An arginine stands out on the surface this binder faces: a positive charge with a long, greasy stem, on a helix otherwise rich in acidic side chains. The target is an MmcQ/YjbR family DNA-binding protein from Corynebacterium, possibly a single domain of it, and the binder is a nanobody. All structures and outcomes here are computed, and none has been confirmed by experiment.

Target: MMDGSGIYAVARQRAGEMLGSQAQRPFGPDWEVFKVCGKVFLLLTAVTGQEQMIVKADPEDGQALRQQYPFIVPGYHMNKKHWVSVYPHGELQQQLIEELVTDSYRLVVEKLPRAQRPIYPEVLR

Starting nanobody: QVQLVESGGGLVQAEGSLRLSCLVSGDVGGGFTLGWYRQAPGKQREFVARIYGSGTAIYADSVRGRFTISKDNSKKTLYLQMGSLQPEDTAVYYCRLSSFNSYWGQGTQVTVSS

In silico complex, binder last:
């Protein structure tokens, strides 16, 4: 069962493992924001009344996720085409949280100038 | 070097079924996802289905309920079971592996006759 504290713990752990990831609270204590090379790839907040993570997704992937899962909705205060909000839910698995955070990081990194991109080994464990 | 080889395409009548396979070879490591895309003549390549490492599968609206994506990790093979095929499903189908790099197969032709 994935509750609000569980979603934060998993998302923080995965985001912290991403090369060049930096956690910040640029909007005060209610928002935890993870960036790579100055670009946001993960936001954690409960200002809507419940814990959520906000991540970037390909528009088609985001649309499919929102249609399949009632706890995935358009991103709060972010571009709704490119961002989704994920709320705690009994069907939300840890591995999906990790994959969504990693996907968001990848989408942000691939838009960076090539010389600035973190370099991952081709074989990751 | 990562290679993806699709197979299983062919000619099938409307309402028929096909199963596509994609063999993944090379050292891909962990932390990747697999998907199917398709491109009809004169159209842009479009998303069909994706399967996450968690086993979660997502589908484009046009194929939801008719297609099933799956994988067999021991055989390093991604599958797309296509049912209730219609002429609009005619396209070249591509396997994609996504990690920090994107890898594409050469595609397999699916033709659905009316």
């Amino acid at each position: 069962m994935m509750d609000g504290s569980g979603i934060y713990a998993v998302a923080r752990q995965r985001a912290g493992e991403m090369l060049g990831s930096q956690a910040q609270r640029p909007f005060g204590p209610d928002w935890e924001v993870f960036k790579v090379c100055g670009k946001v790839f993960l936001l954690l907040t409960a200002v809507t009344g419940q814990e959520q993570m906000i991540v970037k997704a390909d528009p088609e992937d985001g649309q499919a996720l929102r249609q399949q899962y009632p706890f995935i909705v358009p991103g709060y205060h972010m571009n709704k085409k490119h961002w989704v909000s994920v709320y705690p839910h009994g069907e939300l698995q840890q591995q999906l949280i990790e994959e969504l955070v990693t996907d968001s990081y990848r989408l942000v990194v691939e838009k960076l100038p090539r010389a600035q991109r973190p370099i991952y080994p081709e074989v990751l464990r | 070097q990562v290679q993806l080889v699709e197979s299983g395409g062919g000619l099938v009548q409307a309402e028929g079924s096909l199963r596509l396979s994609c063999l993944v070879s090379g050292d891909v490591g962990g932390g990747f996802t697999l998907g199917w895309y398709r491109q009809a003549p004169g159209k842009q390549r479009e998303f069909v289905a994706r399967i996450y490492g968690s086993g979660t599968a997502i589908y484009a609206d046009s194929v939801r309920g008719r297609f099933t994506i799956s994988k067999d990790n021991s055989k390093k093979t991604l599958y797309l079971q296509m049912g209730s095929l219609q002429p609009e499903d005619t396209a070249v189908y591509y396997c994609r592996l996504s990690s920090f790099n994107s890898y594409w197969g050469q595609g397999t032709q699916v033709t659905v006759s009316s």

Positions run sequentially along each chain, with no antibody numbering scheme. The arginine is the target's R106, and its acidic neighbors are E99 and D103. At the start, the binder's CDR2 lies across the target's D61, E99 and D103, while CDR3 reaches the target's Y105 and Y120. Each step mutates the working design, the best so far, and is compared with it.

We begin with Y to N at position 52 and S to W at position 99. The binder's Y52, in CDR2, rests on the target's L96, E99 and L100, and its S99, in CDR3, grazes target R106. Binding after these mutations is predicted to be much weaker, so we keep the starting design. No reliable complex emerges. Losing an aromatic ring or forcing in a bulky one could each be responsible.

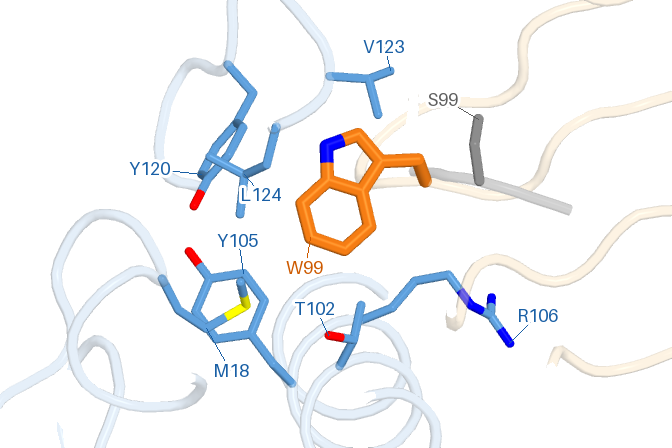
S to W at position 99 near the target's T102, Y105 and R106, with the old side chain gray, the new one orange and target residues blue. Throughout, dashed lines are the polar contacts of just the one model drawn; the description keeps to bonds found in a majority of the models.

The next step pairs G to I at position 31, in CDR1, with N to G at position 101, in CDR3. Neither original residue has a steady contact. Predicted binding with the pair improves, and this becomes the working design. I31 packs against the target's M18, T102 and the R106 side chain, while G101 only brushes target E110. The binder's F100 gains target V109, though its Y52 leaves L96 and L100. Filling a vacant, partly nonpolar patch is a plausible reason, but the two mutations share the credit.

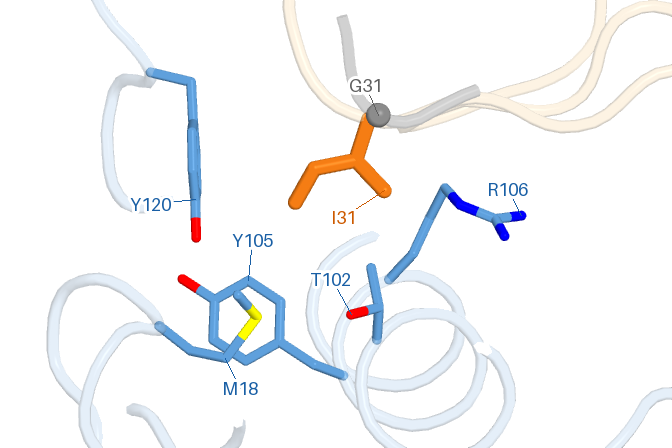
G to I at position 31 beside the target's M18, T102 and R106, with the old binder laid onto the new pose.

Now take S to G at position 98 and G to R at position 101, both in CDR3. The old residues lightly touch the target's R106 and E110, respectively. These mutations leave the nanobody a weaker binder in the model and are dropped. G98 still skims R106, but R101 comes close to the target's R114, which suggests repulsion between like charges.

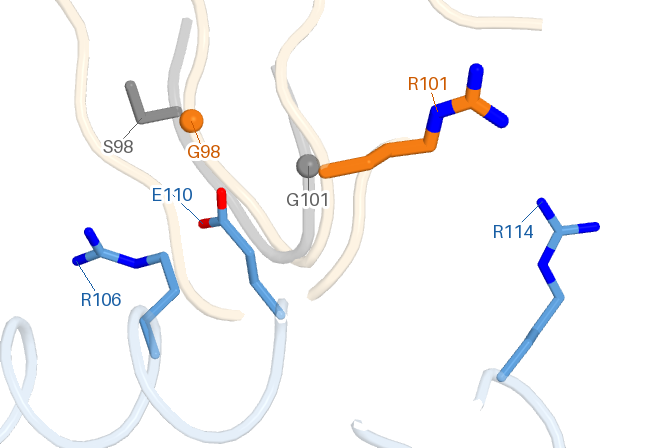
G to R at position 101 and S to G at position 98, with the target's R106, E110 and R114.

S to G at position 98 comes next with R to S at position 50. The binder's R50, in CDR2, forms salt bridges with the target's D61 and D103, although it also sits near R106. This combination is likely a setback for predicted binding, and the working design stays. S50 holds no steady contact and the pose shifts. The binder's T33 finds a hydrogen bond to target D103, but its F47 comes off target E60. The acidic patch probably misses its positive partner.

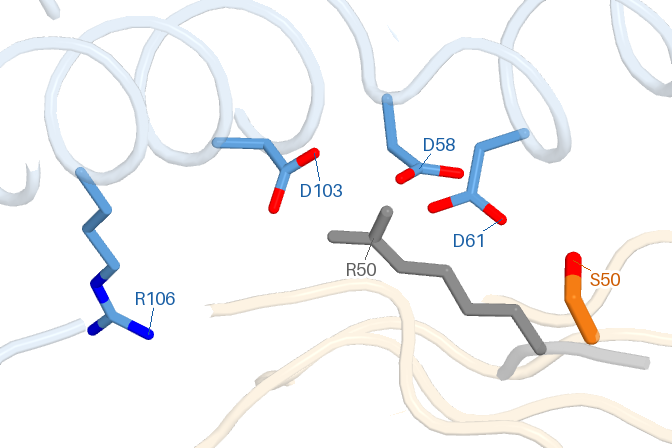
R to S at position 50, with the target's D58, D61, D103 and R106.

Consider G to L at position 30, in CDR1, with S to F at position 99. G30 brushes the target's L124, and S99 its R106 and E110. Modelled binding after this step is far weaker, with no dependable pose, and both are discarded. A large ring at 99 has again accompanied a collapse, so space there may be tight, but neither case tests it alone.

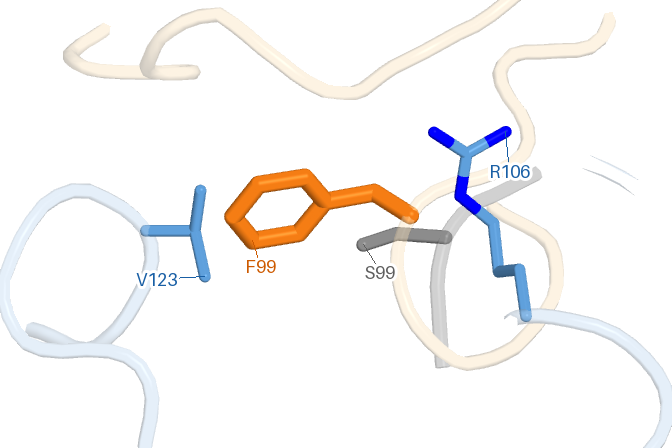
S to F at position 99, with the target's R106 and V123.

Here S to G at position 98 is made by itself, removing a side chain at the edge of target R106. Predicted binding with this mutation holds, and we keep S98. Glycine makes the same faint contact, so the hydroxyl seems to matter little. The earlier losses in steps containing G98 therefore point to its partners, R101 and S50.

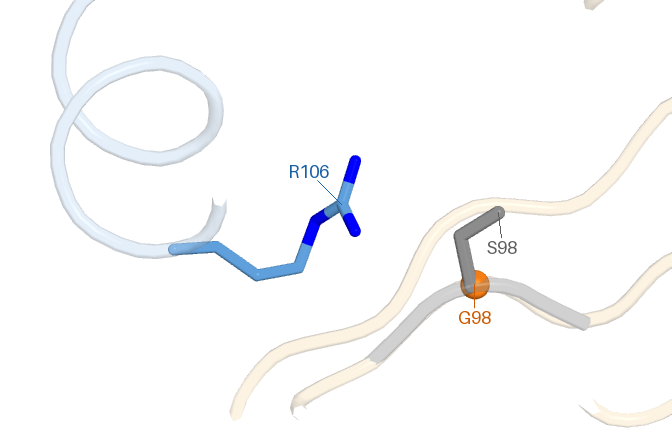
S to G at position 98, beside the target's R106.

Next is I to R at position 31, where the isoleucine lies against the target's M18, T102 and R106. The mutation leaves an about equally good binder by prediction, so I31 stays. R31 forms a salt bridge with target E98 and hydrogen bonds involving the backbone with R106 and L124, but it also presses against the positive R14. The polar gains may just offset that repulsion and the lost nonpolar packing.

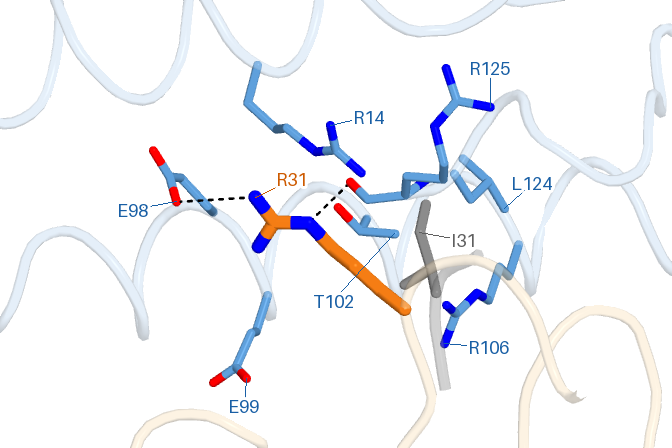
I to R at position 31 among the target's R14, E98, R106 and L124, with the old binder laid onto the new pose.

We then combine I to E at position 31 with S to P at position 54, in CDR2. I31 occupies its patch by target M18, while S54 touches target Q95 and E99 and makes a backbone hydrogen bond to E99. The pair is likely a severe setback for modelled binding and is set aside. It yields no trustworthy pose. Glutamate would bring negative charge near the target's E98, and proline has no backbone NH to donate, so either could be at fault.

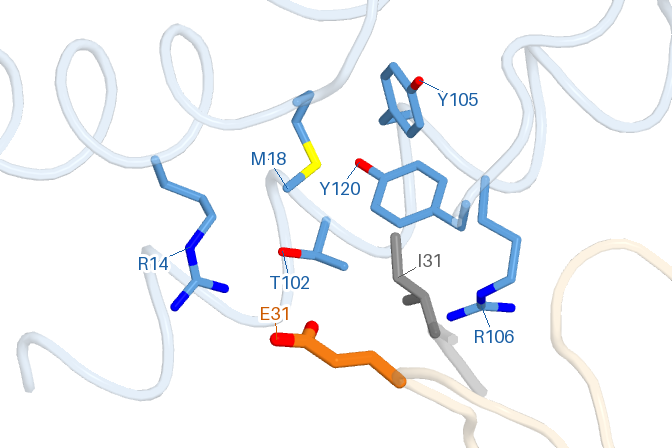
I to E at position 31 near the target's R14, M18 and R106, with the variant laid onto the earlier design's pose.

The following step makes G to L at position 53, in CDR2, and S to T at position 102, in CDR3. G53 has a backbone hydrogen bond to target E99, and S102 has no steady partner. Binding after these mutations is predicted to be stronger, and both enter the working design. L53 only grazes E99 and T102 stays clear of the target, while the binder's S54 gains a side-chain hydrogen bond to E99. Other contacts are lost, so the gain has no clear explanation. A less flexible CDR2 is one possibility.

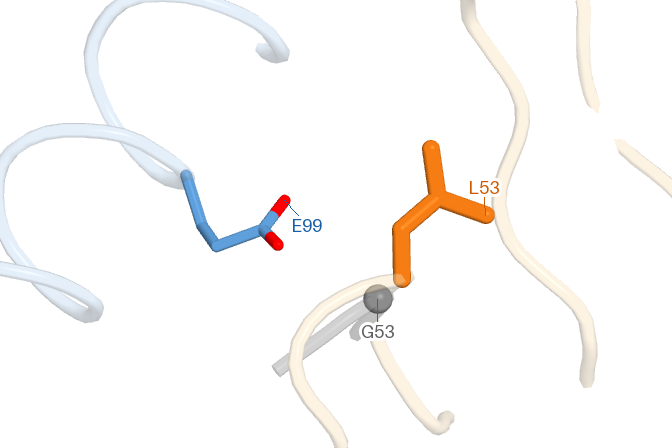
G to L at position 53, beside the target's E99.

Y to N at position 52 now comes alone. The tyrosine at this point lies on the target's E99 and D103. Computed binding with the mutation worsens sharply, and Y52 is retained. The model cannot settle on a complex. The broad ring presumably supports CDR2 against the helix in a way that a short amide cannot, and its loss could suffice to explain the first step.

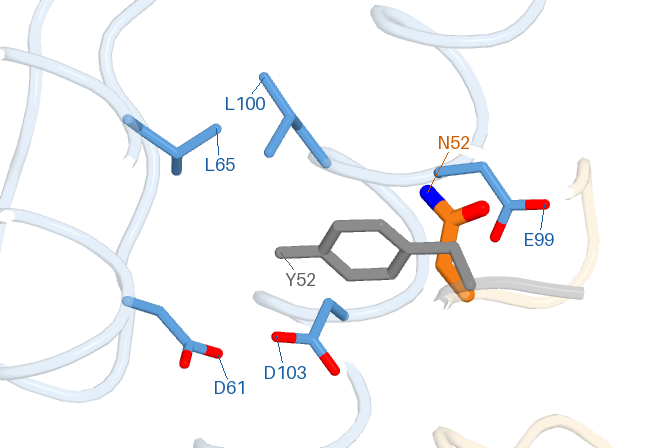
Y to N at position 52 near the target's D61, E99 and D103, with the variant laid onto the earlier design's pose.

Now we try F to W at position 32, in CDR1, and Y to W at position 59, in CDR2. F32 leans on the target's L124, and Y59 skims its A64 and Q68. The pair leaves a binder that is expected to be weaker, and neither is kept. W59 packs on Q68, while W32 has no steady contact. That trade may be a poor one, but the contacts do not settle which tryptophan is costly.

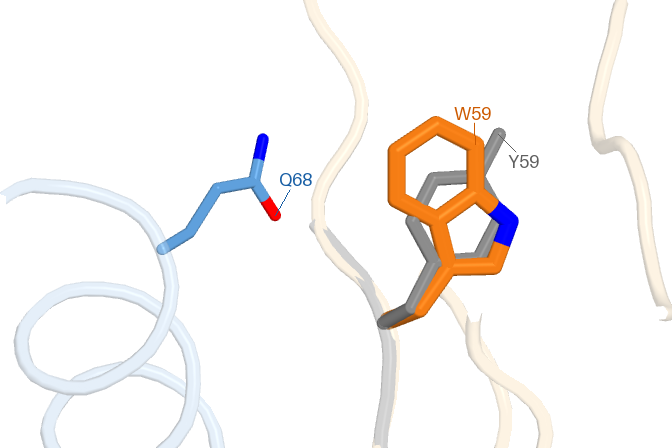
Y to W at position 59, beside the target's Q68.

Take S to F at position 54. The serine touches target Q95 and hydrogen bonds to target E99 through both side chain and backbone. The mutation is likely a large improvement in predicted binding, and it joins the working design. F54 spreads over the target's R14, Q95, E98 and E99, with backbone hydrogen bonds to Q95 and E99. Elsewhere, the binder's framework Y37 gains a hydrogen bond to target E60. Long polar side chains have nonpolar stems, and covering them with a ring apparently outweighs the lost hydroxyl.

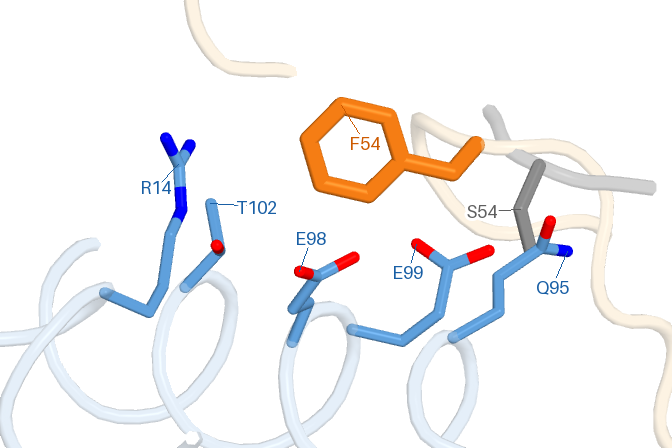
S to F at position 54, with the target's R14, Q95, E98 and E99.

Next come R to A at position 50 and Y to N at position 52. R50 now forms salt bridges with the target's E60 and D61, and Y52 hydrogen bonds to that same D61 while resting on E99 and D103. Binding after the pair is computed to be much weaker, and we keep both originals. No credible pose remains. Since N52 was already damaging alone, we learn little about alanine, but F54 evidently cannot make up for both losses.

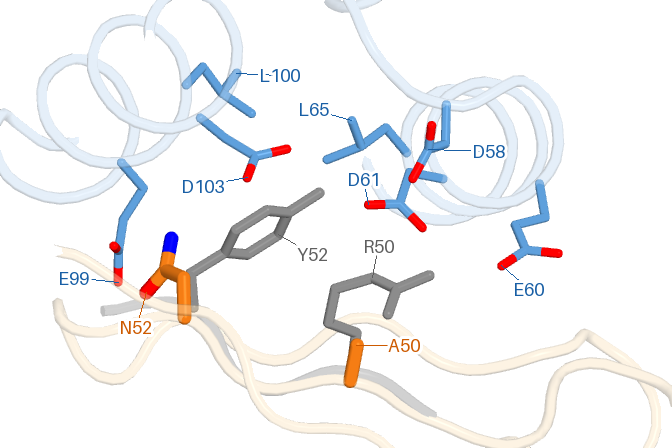
Y to N at position 52 and R to A at position 50 near the target's E60, D61, E99 and D103, with the variant laid onto the earlier design's pose.

We turn to G to A at position 30 and S to N at position 98, which lightly touch the target's P121 and R106, respectively. Modelled binding with these mutations holds, and the working design is unchanged. A30 brushes target Y120, and N98 brushes R106 and E110. The binder's D27 and V28 lose contact with the target's tail at no evident net cost, suggesting that this edge contributes little.

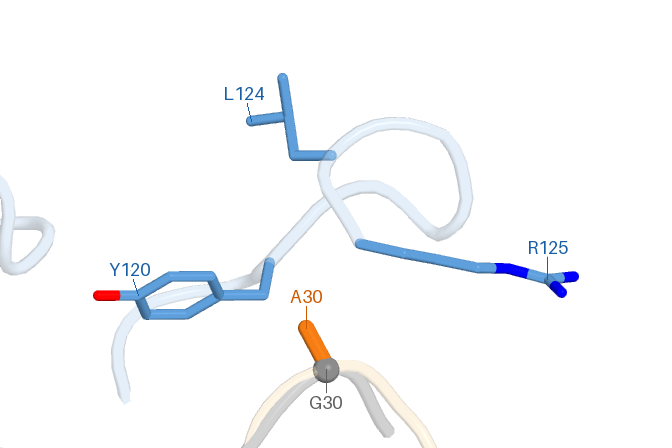
G to A at position 30, with the target's Y120, L124 and R125.

Another step makes F to Y at position 32 and S to T at position 99. F32 now just reaches target R106, and S99 has a backbone hydrogen bond to it. The pair leaves a binder predicted to be about as good, and is not adopted. Both contacts persist, as we might expect when the side chains change so little.

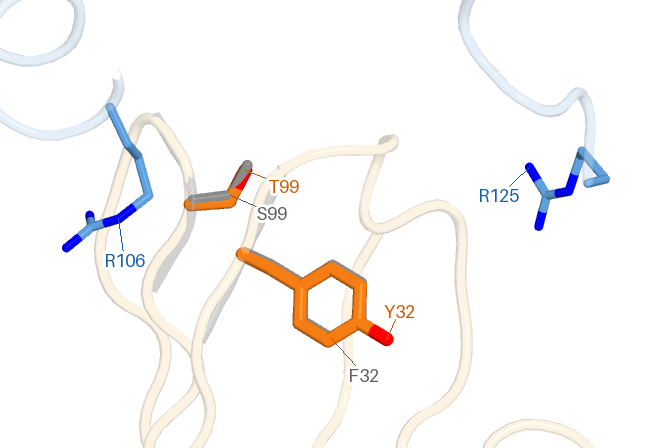
S to T at position 99 and F to Y at position 32, with the target's R106 and R125.

Then we pair G to A at position 29, in CDR1, with F to W at position 32. G29 skims the target's P121, E122 and V123, and F32 its R106. This step is likely a wash for predicted binding, so nothing is carried forward. A29 adds a faint touch on target Y120, and W32 one on V123. Tolerance of W32 here casts suspicion on W59 in the earlier pair, though the working design has changed since.

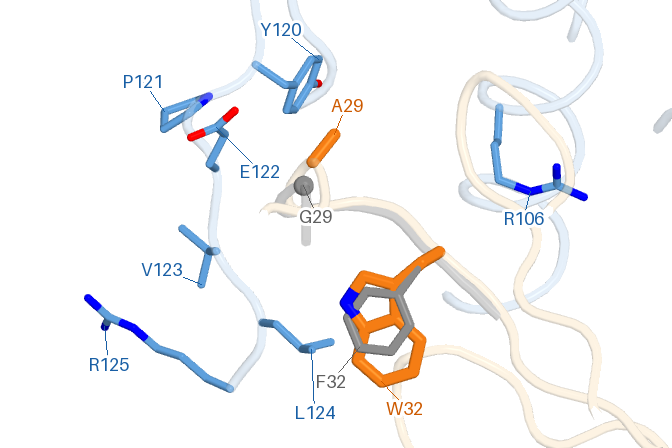
F to W at position 32 and G to A at position 29, with the target's R106 and Y120 through V123.

Consider F to L at position 54 with G to P at position 55, both in CDR2. F54 covers the target's R14, Q95, E98 and E99, and the G55 backbone hydrogen bonds to E99. Binding after these mutations is predicted to be far weaker, and they are rejected. The complex has no well-defined pose. Leucine gives up the flat ring, but even serine supported a pose at 54, so proline is the likelier cause: it removes a backbone NH and restricts the turn.

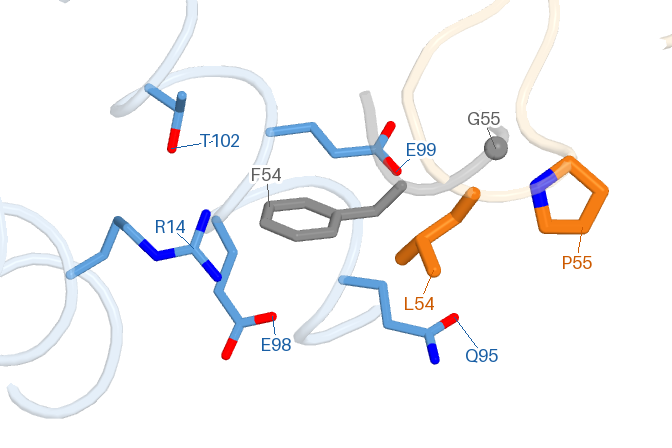
F to L at position 54 and G to P at position 55, with the target's R14, Q95, E98 and E99.

The best design overall carries I31, L53, F54, G101 and T102. Its modelled interface is confident, and it is predicted to bind far better than the start.

Final nanobody: QVQLVESGGGLVQAEGSLRLSCLVSGDVGGIFTLGWYRQAPGKQREFVARIYLFGTAIYADSVRGRFTISKDNSKKTLYLQMGSLQPEDTAVYYCRLSSFGTYWGQGTQVTVSS

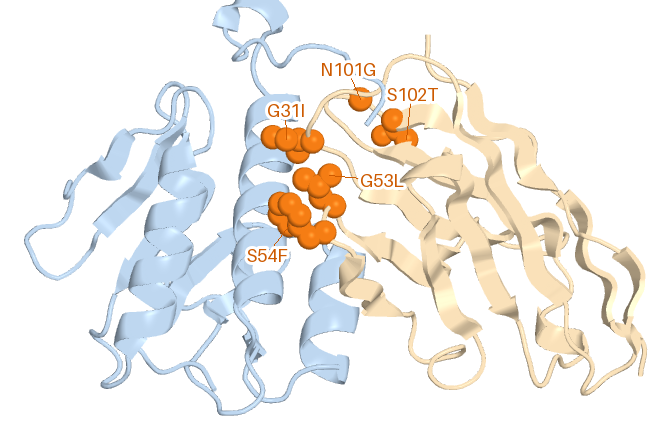
The whole final complex, with the target pale blue, the binder pale orange and the side chains that differ from the start as orange spheres.

What does this target want? The predictions favor a CDR2 that wraps the target's E99 with backbone hydrogen bonds from binder positions 53 to 56. They favor tyrosine at 52, phenylalanine at 54 to cover the stems of target R14, Q95 and E98, and arginine at 50 facing target E60 and D61. Around the target's R106, they favor a substantial side chain at binder position 31, either isoleucine or arginine, and a small one at 99. The binder's I58 and F100, never varied, supply nonpolar packing near target L65 and Y120, while binder positions 29, 30, 32 and 98 tolerate modest changes.

The predictions disfavor trimming the binder's Y52 or R50, and placing a positive charge at 101, near the target's R114. With less certainty, since these were only tried in pairs, they also advise against proline at 54 or 55, large rings at 99, leucine at 30, glutamate at 31 and tryptophan at 59.